A nanobody against a NIPSNAP domain-containing protein

A tryptophan on one of the target's helices was the landmark of this site, which also took in nonpolar side chains and a pair of aspartates on the neighbouring strands. The target was a NIPSNAP domain-containing protein from an Actinomycetota bacterium, and the binder was a nanobody.

Target sequence: MTRIADVDYYEPKPGQAMAMLGQFAEAKALMIKAGASEVVVAQSQGGTSPGTFVFQVQYESGATFGATVDGLTTNQAWMEFWARISENPTATLVRHEMFTGVDI

Starting nanobody: QVQLQESGGGLVQAGGSLRLSCAASGSISEFLASTWYRQAPGKQREWVATMSLTGKTTYASSVEGRFTLSRDNAKNTVYLQMNSLKPEDTAVYYCNLFRFFASYWGQGTQVTVSS

Co-folded model of the target and the binder:
């Protein structure tokens, strides 16, 4: 099965880094419950977007990825969280990347 | 950084049809959801319909069977086909694209349904 990583890079709005990390923690819990296999939060230390924060959601397969994302559109807890994010945005999306696992 | 532009609104008689477009300045295929909302004067904004990243659609009960979401990823555009329009569908219609912690809105397009 092909593992999937869906990776976002965010820059917190001025003074909003702690609020953003709180939202990341809440989203991590919701995504794990919705079907993600893992969520990784990190800060980029170099490369193209140094200093941005990474929100990476991992899935065991493309099928799990699709089912999880589709399920969000009817997930009450997620929809309530999304409404709060939309009213109090704390970050700007800098870059999005998607990866498939390579077994070696 | 993604900009959205709604179009296709206008005046139409009850029973008529309109197709709204939401054109994005960048790729739409990466967003978790694309959503239409509407707001009539003096009312709260109302959810109309959502399309997931895989293309699954859901609709408010007030529009189900009459409205259809679709998209064209090559044109970075989401569409709302509105059939059998009623006067209560009169509102400004807003498009939204959502990605975890980023939410982008258009400025809206007016739909007016006369009886």
């Amino acid at each position: 099965m092909t593992r999937i990583a869906d990776v976002d890079y965010y820059e917190p709005k001025p003074g909003q880094a702690m609020a953003m990390l709180g939202q990341f923690a809440e989203a991590k819990a919701l995504m794990i419950k919705a079907g993600a296999s893992e969520v990784v939060v990190a800060q980029s230390q170099g490369g193209t977007s140094p200093g941005t924060f990474v929100f990476q959601v991992q899935y065991e397969s493309g099928a799990t990825f699709g089912a999880t994302v589709d399920g969000l559109t009817t997930n009450q807890a997620w929809m309530e969280f999304w409404a709060r994010i939309s009213e109090n945005p704390t970050a700007t999306l800098v870059r999005h990347e998607m990866f498939t696992g390579v077994d070696i | 950084q993604v900009q959205l532009q709604e179009s296709g609104g206008g005046l139409v008689q009850a029973g008529g049809s309109l197709r709204l477009s939401c054109a994005a300045s960048g790729s739409i295929s990466e967003f978790l959801a694309s959503t239409w909302y509407r707001q009539a004067p003096g009312k709260q904004r109302e959810w109309v319909a959502t399309m997931s990243l895989t293309g699954k659609t859901t609709y408010a009960s007030s529009v189900e069977g009459r409205f259809t979401l679709s998209r064209d990823n090559a044109k970075n555009t989401v569409y709302l086909q509105m059939n059998s329009l009623k006067p209560e569908d009169t509102a400004v219609y807003y498009c939204n694209l959502f990605r975890f912690f980023a939410s982008y809105w258009g400025q809206g397009t007016q739909v007016t349904v006369s009886s």

Every structure and outcome here reflects how a computer model saw the interface; none came from an experiment. Numbering runs sequentially along each chain and follows no antibody scheme.

At the start, the binder's CDR3 loop placed Phe98 against that tryptophan, Trp82, and Arg99 against target Asp6 and Asp8, while its Phe100 and Phe101 lay among mostly nonpolar residues. CDR2 met the helix carrying target Asp70, and CDR1 reached target His96. Each mutant of the nanobody was made from, and compared with, the best design so far, called the reference.

1. The mutant carrying L32V and R99Q scored far below the reference. Binder Leu32 had only grazed the target, whereas Arg99 had formed salt bridges with target Asp6 and Asp8, which neutral glutamine cannot do. Lost charge pairing was the likelier cause, although the mutant could not be placed reliably.

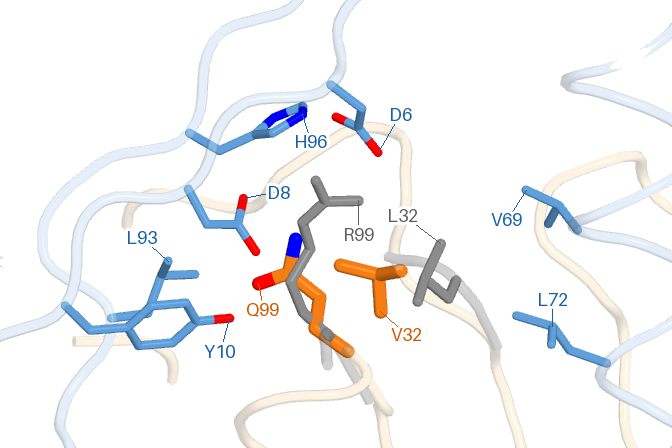
R99Q and L32V overlaid on the earlier pose near target Asp6, Asp8 and Val69, with old side chains gray, new ones orange and target residues blue. Here and below, any dashes link polar atoms that lie close in one sampled model; the text counts only contacts that most of the models share.

2. T54S with K56T was predicted to weaken binding. Both new side chains hydrogen-bonded to target Asp70, but the packing of binder Thr54 and Lys56 against that helix disappeared, as did contact between binder Thr35 and target Trp82. The added hydrogen bond apparently did not repay the lost surface.

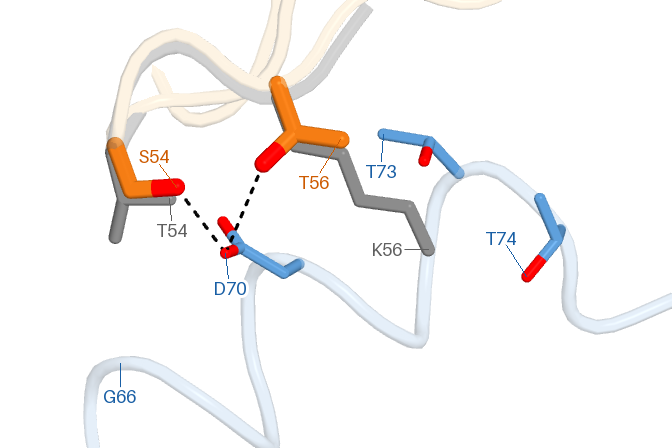
T54S and K56T beside target Gly66 and Asp70.

3. With L53I and F100Y, predicted binding was improved, and this mutant became the reference. Ile53 kept the leucine's contacts with target Phe65 and Val69. Tyr100 left target Trp78 but stayed against Met31, Phe55 and Val57, adding hydrogen bonds to Asp6 and Tyr59. Its hydroxyl may have suited the pocket's polar edge, though neither replacement was tested alone.

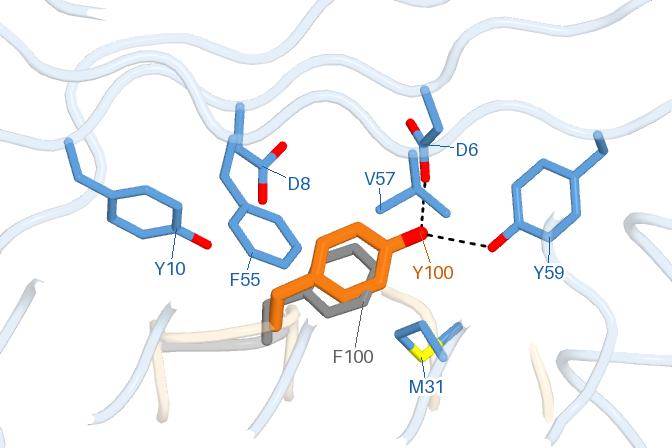
F100Y among target Asp6, Met31, Phe55 and Tyr59.

4. L32I and K56R lowered the predicted affinity. Binder residue 32 exchanged target Val69 for Trp82, while Arg56 rested against target Asp70 as the lysine had. Binder Arg99 also lost its packing against target Asp8, so a small shift of CDR3 may have contributed.

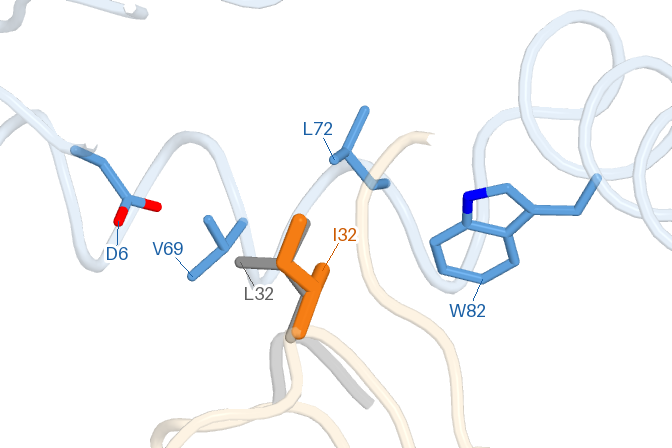
L32I near target Val69, Leu72 and Trp82.

5. K56T and T58N left predicted binding essentially unchanged, and the reference was kept. Thr56 stayed against target Asp70 and gained a hydrogen bond to it, while Asn58 bonded to target Thr73, which the threonine had only brushed. Such bonds may have merely replaced bonds to water.

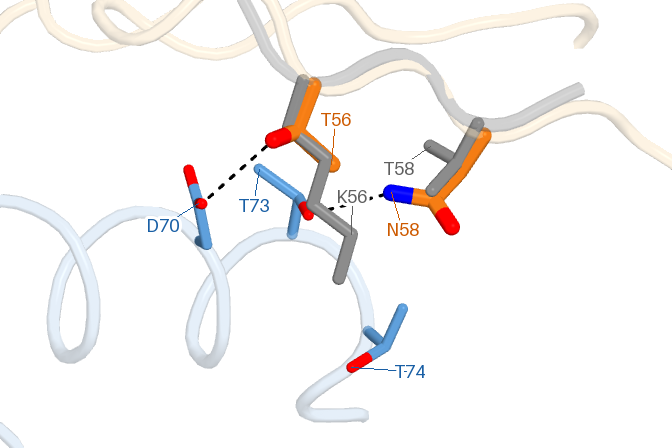
K56T and T58N beside target Asp70, Thr73 and Thr74.

6. R99S together with Y100W was predicted to destabilize the complex greatly. No dependable binding geometry emerged. Serine could not reproduce the salt bridges to target Asp6 and Asp8, and tryptophan lacked the tyrosine's hydroxyl while needing more room. Either change could have been responsible.

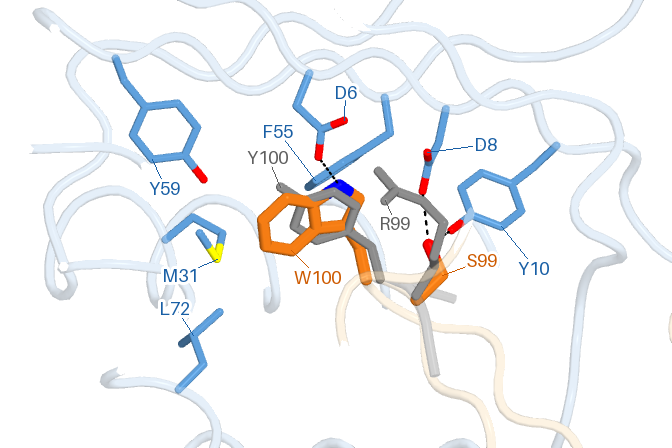
R99S and Y100W near target Asp6, Asp8 and Tyr59.

7. For R99G with Y100L, predicted affinity was much lower. The nanobody's position was again uncertain. Glycine removed the charge facing the target's aspartates and probably loosened the loop, while leucine gave up the ring that had lain against target Met31, Phe55 and Val57.

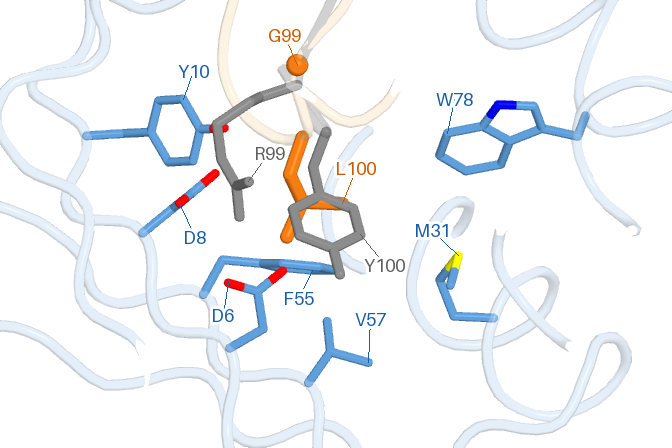
R99G and Y100L overlaid on the earlier pose near target Asp6, Asp8 and Phe55.

8. E30F and R99G sharply reduced predicted binding. Phe30 still touched target His96, without the glutamate's hydrogen bond. Gly99 lost the salt bridges and merely skimmed target Trp82, which suggested that leaving the aspartates without a positive partner was costly.

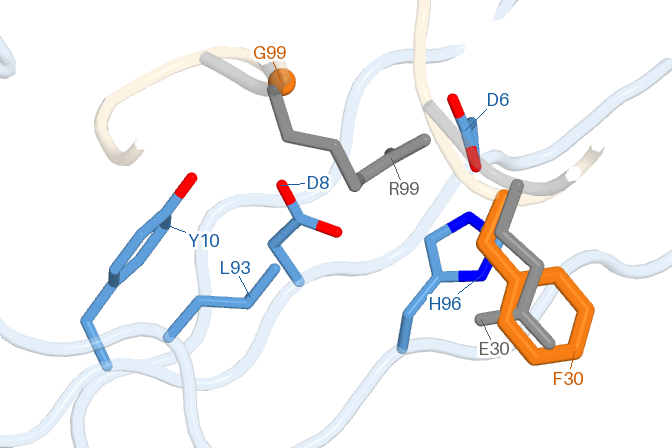
E30F and R99G near target Asp6, Asp8 and His96.

9. The F98I and R99K mutant scored far below the reference. Ile98 kept target Trp82 but lost Trp78. Lys99 preserved the salt bridges, though it no longer packed against target Asp8. These modest changes did not fully explain the drop; arginine's flat guanidinium group may have offered a fit that charge alone could not.

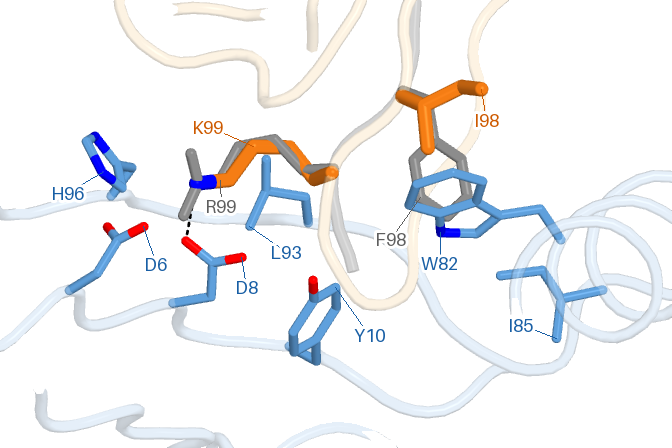
F98I and R99K near target Asp6, Asp8 and Trp82.

10. E30K with S52P was predicted to weaken binding severely. Lys30 lay against target Leu93 and His96 but lacked the former hydrogen bond. Pro52 lost the serine's bond to target Asp70, and its neighbours withdrew too, binder Ile53 from target Val69 and binder Thr54 from Asp70. Proline had plausibly distorted CDR2.

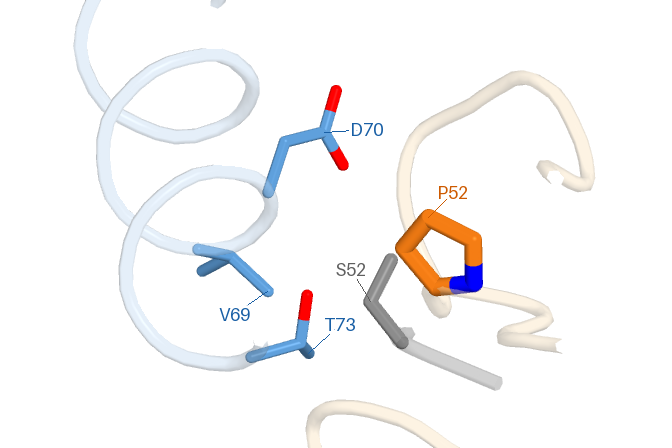
S52P beside target Val69, Asp70 and Thr73.

11. Combining R99Y with Y100F gave a far lower predicted affinity. No trustworthy complex was obtained. Tyrosine at position 99 brought no charge to the target's aspartates, and phenylalanine at 100 removed the hydroxyl near target Asp6 and Tyr59, probably leaving this polar patch poorly satisfied.

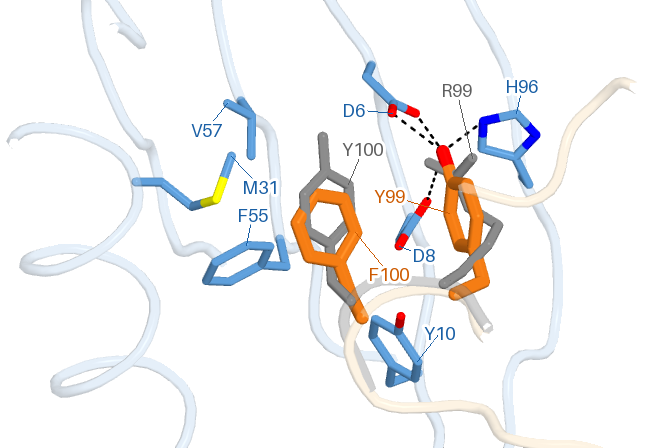
R99Y and Y100F near target Asp6, Asp8 and Phe55.

12. K56R and S103L reduced predicted binding. Arg56 kept the contact with target Asp70, while Leu103 traded a hydrogen bond to target Ser86 for contact with Ile85. That trade may have been unfavorable, but contacts were gained elsewhere, and K56R, shared with mutant 4, was also a possible cause.

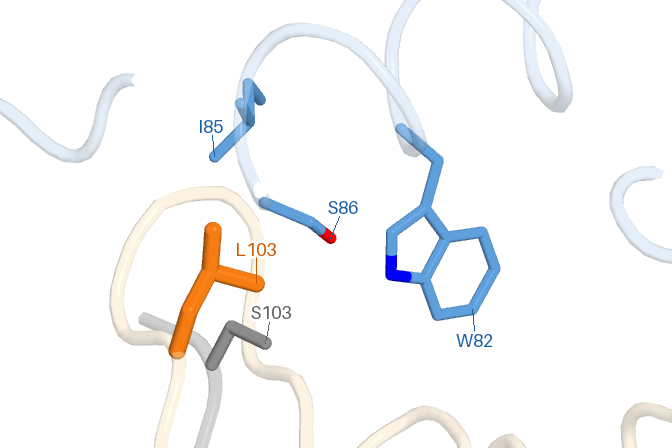
S103L beside target Trp82, Ile85 and Ser86.

13. S52D plus F101W was predicted to destabilize the complex strongly. The mutant found no convincing position on the target. Asp52 would have set a negative charge beside target Asp70, the serine's former partner, and Trp101 may have overfilled the pocket lined by target Tyr10, Gln23, Phe24, Ala27, Phe55 and Phe81.

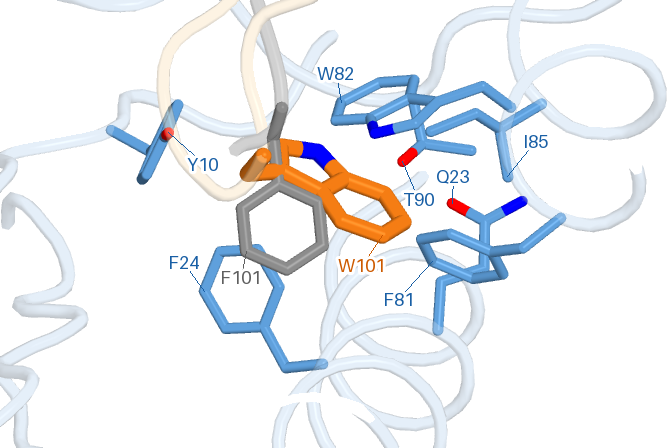
F101W among target Tyr10, Gln23, Phe24 and Phe81.

14. F98K with Y100F scored above the reference, and both replacements were carried forward. Lys98 kept target Trp82 and released Trp78. Phe100 gave up the bonds to target Asp6 and Tyr59 but regained Trp78, and its backbone bonded to target Tyr10 and Trp82. Binder Leu32, Ala33 and the Arg99 backbone also engaged Trp82, suggesting closer seating around it. The tyrosine hydroxyl was evidently dispensable here.

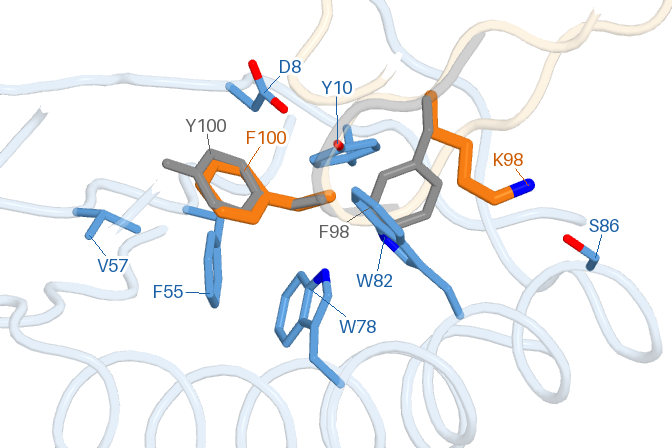
F98K and Y100F near target Tyr10, Trp78 and Trp82.

15. With K56I and R99K, predicted binding was greatly reduced. The complex could not be modelled with confidence. Isoleucine removed a positive charge near target Asp70, but this second large drop with Lys99 also suggested that lysine was a poor substitute for arginine at target Asp6 and Asp8.

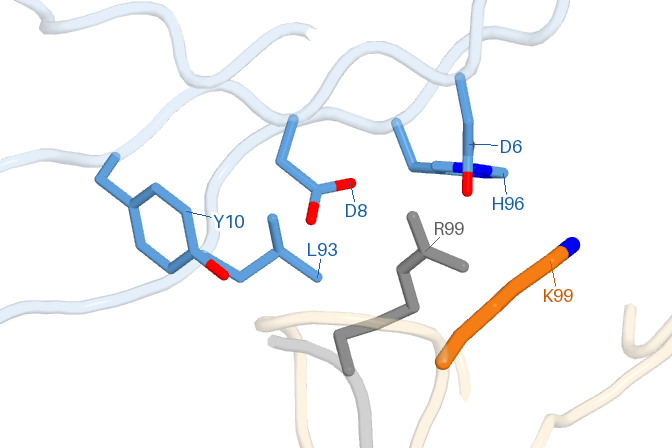
R99K near target Asp6, Asp8 and His96.

16. I53V and R99Q put the mutant far below the reference. Its placement was unresolved. Valine offered less surface to target Phe65 and Val69, but the lost salt bridges seemed the larger injury, as in mutant 1.

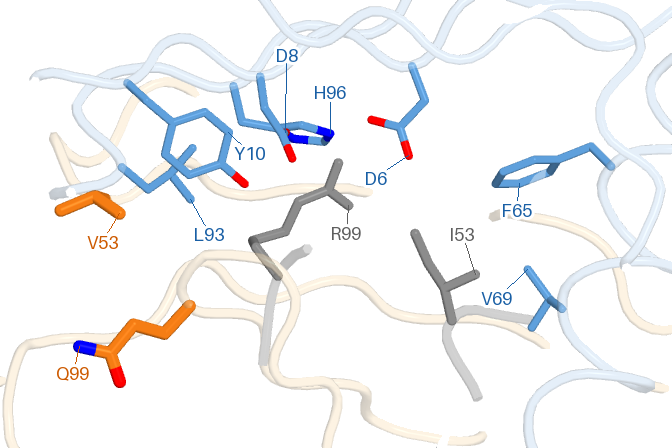
I53V and R99Q near target Phe65, Val69, Asp6 and Asp8.

17. K98A with F101L was predicted to strengthen binding, making this the new reference. Alanine sufficed to touch target Trp82. Leu101 lost target Ile85 but kept the phenylalanine's other pocket contacts and its backbone bond to target Tyr10. Elsewhere, binder Ile28 reached target Leu93 and Arg95, and binder Thr50 reached target Met79, although binder Phe100 left target Trp78. Together, the smaller side chains may have let the nanobody settle more closely.

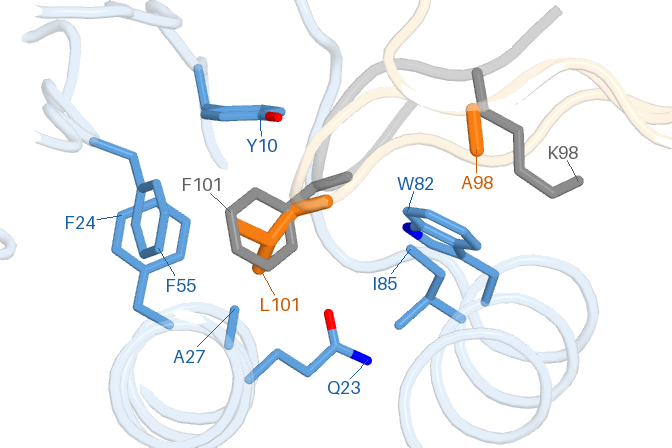
K98A and F101L among target Tyr10, Phe24, Phe55 and Trp82.

18. R99Y and F100W lowered predicted affinity by a wide margin. Tyr99 still lay against target Leu93 and His96 but made no salt bridges. Trp100 hydrogen-bonded to target Asp6 yet shifted from Phe55 and Val57 toward Val69, Leu72 and Trp78. Added aromatic surface apparently could not replace the charge pairing.

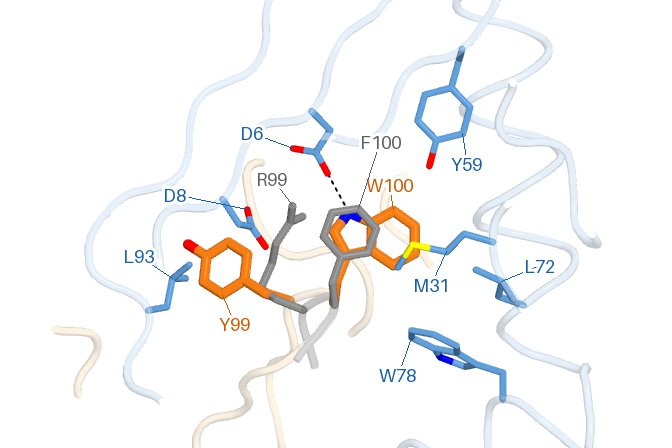
R99Y and F100W near target Asp6, Asp8, Leu72 and Trp78.

19. The mutant with F100W and L101F scored below the reference. Trp100 bonded to target Asp6 and reached Leu72 and Trp78 but lost Asp8 and Val57, while Phe101 exchanged target Phe81 for Ile85. Binder Ile28 lost its contacts, and binder Arg99 its packing against target Asp8, as though the extra bulk had eased the loops outward.

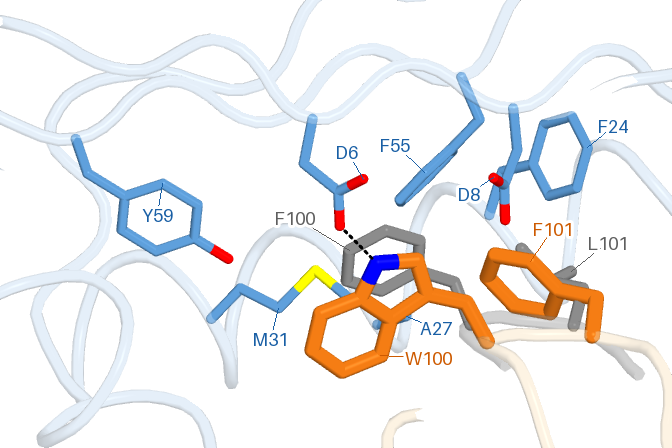
F100W and L101F among target Asp6, Phe24, Met31 and Phe55.

The best design was mutant 17, which differed from the start by L53I, F98A and F101L. It scored far above the starting nanobody, and its interface was predicted with confidence.

Final nanobody: QVQLQESGGGLVQAGGSLRLSCAASGSISEFLASTWYRQAPGKQREWVATMSITGKTTYASSVEGRFTLSRDNAKNTVYLQMNSLKPEDTAVYYCNLARFLASYWGQGTQVTVSS

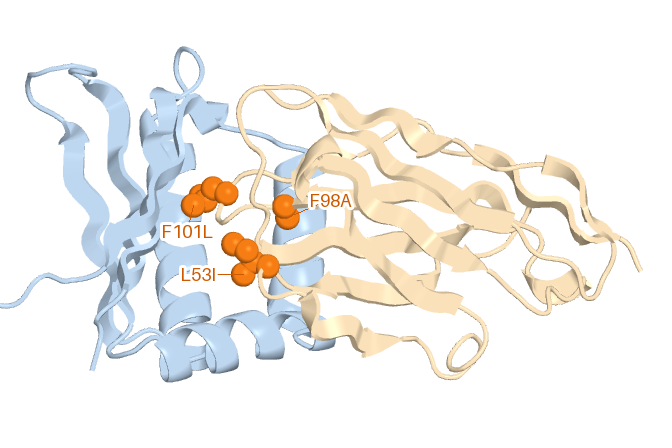
The final complex, with the target pale blue, the binder pale orange and side chains differing from the start as orange spheres.

The predictions favored, above all, an arginine at binder position 99, paired with target Asp6 and Asp8 and lying against His96. Every mutant that replaced it, even with lysine, scored far lower, although each carried a second replacement. Beside it, the target's pockets suited nonpolar side chains of moderate size: phenylalanine or tyrosine at position 100, against target Met31, Phe55 and Val57, and leucine or phenylalanine at 101, between target Tyr10, Phe24 and Phe81. Position 98 needed no ring, and in the best design an alanine shared target Trp82 with binder Leu32, Ala33 and the CDR3 backbone.

In CDR2, the favored arrangement was Ser52 and Thr54 hydrogen-bonding to target Asp70, Lys56 alongside, and an aliphatic residue at 53 against target Val69. With the caution that replacements came in pairs, the predictions argued against tryptophan at binder positions 100 and 101, proline or aspartate at 52, and giving up close packing for an extra hydrogen bond.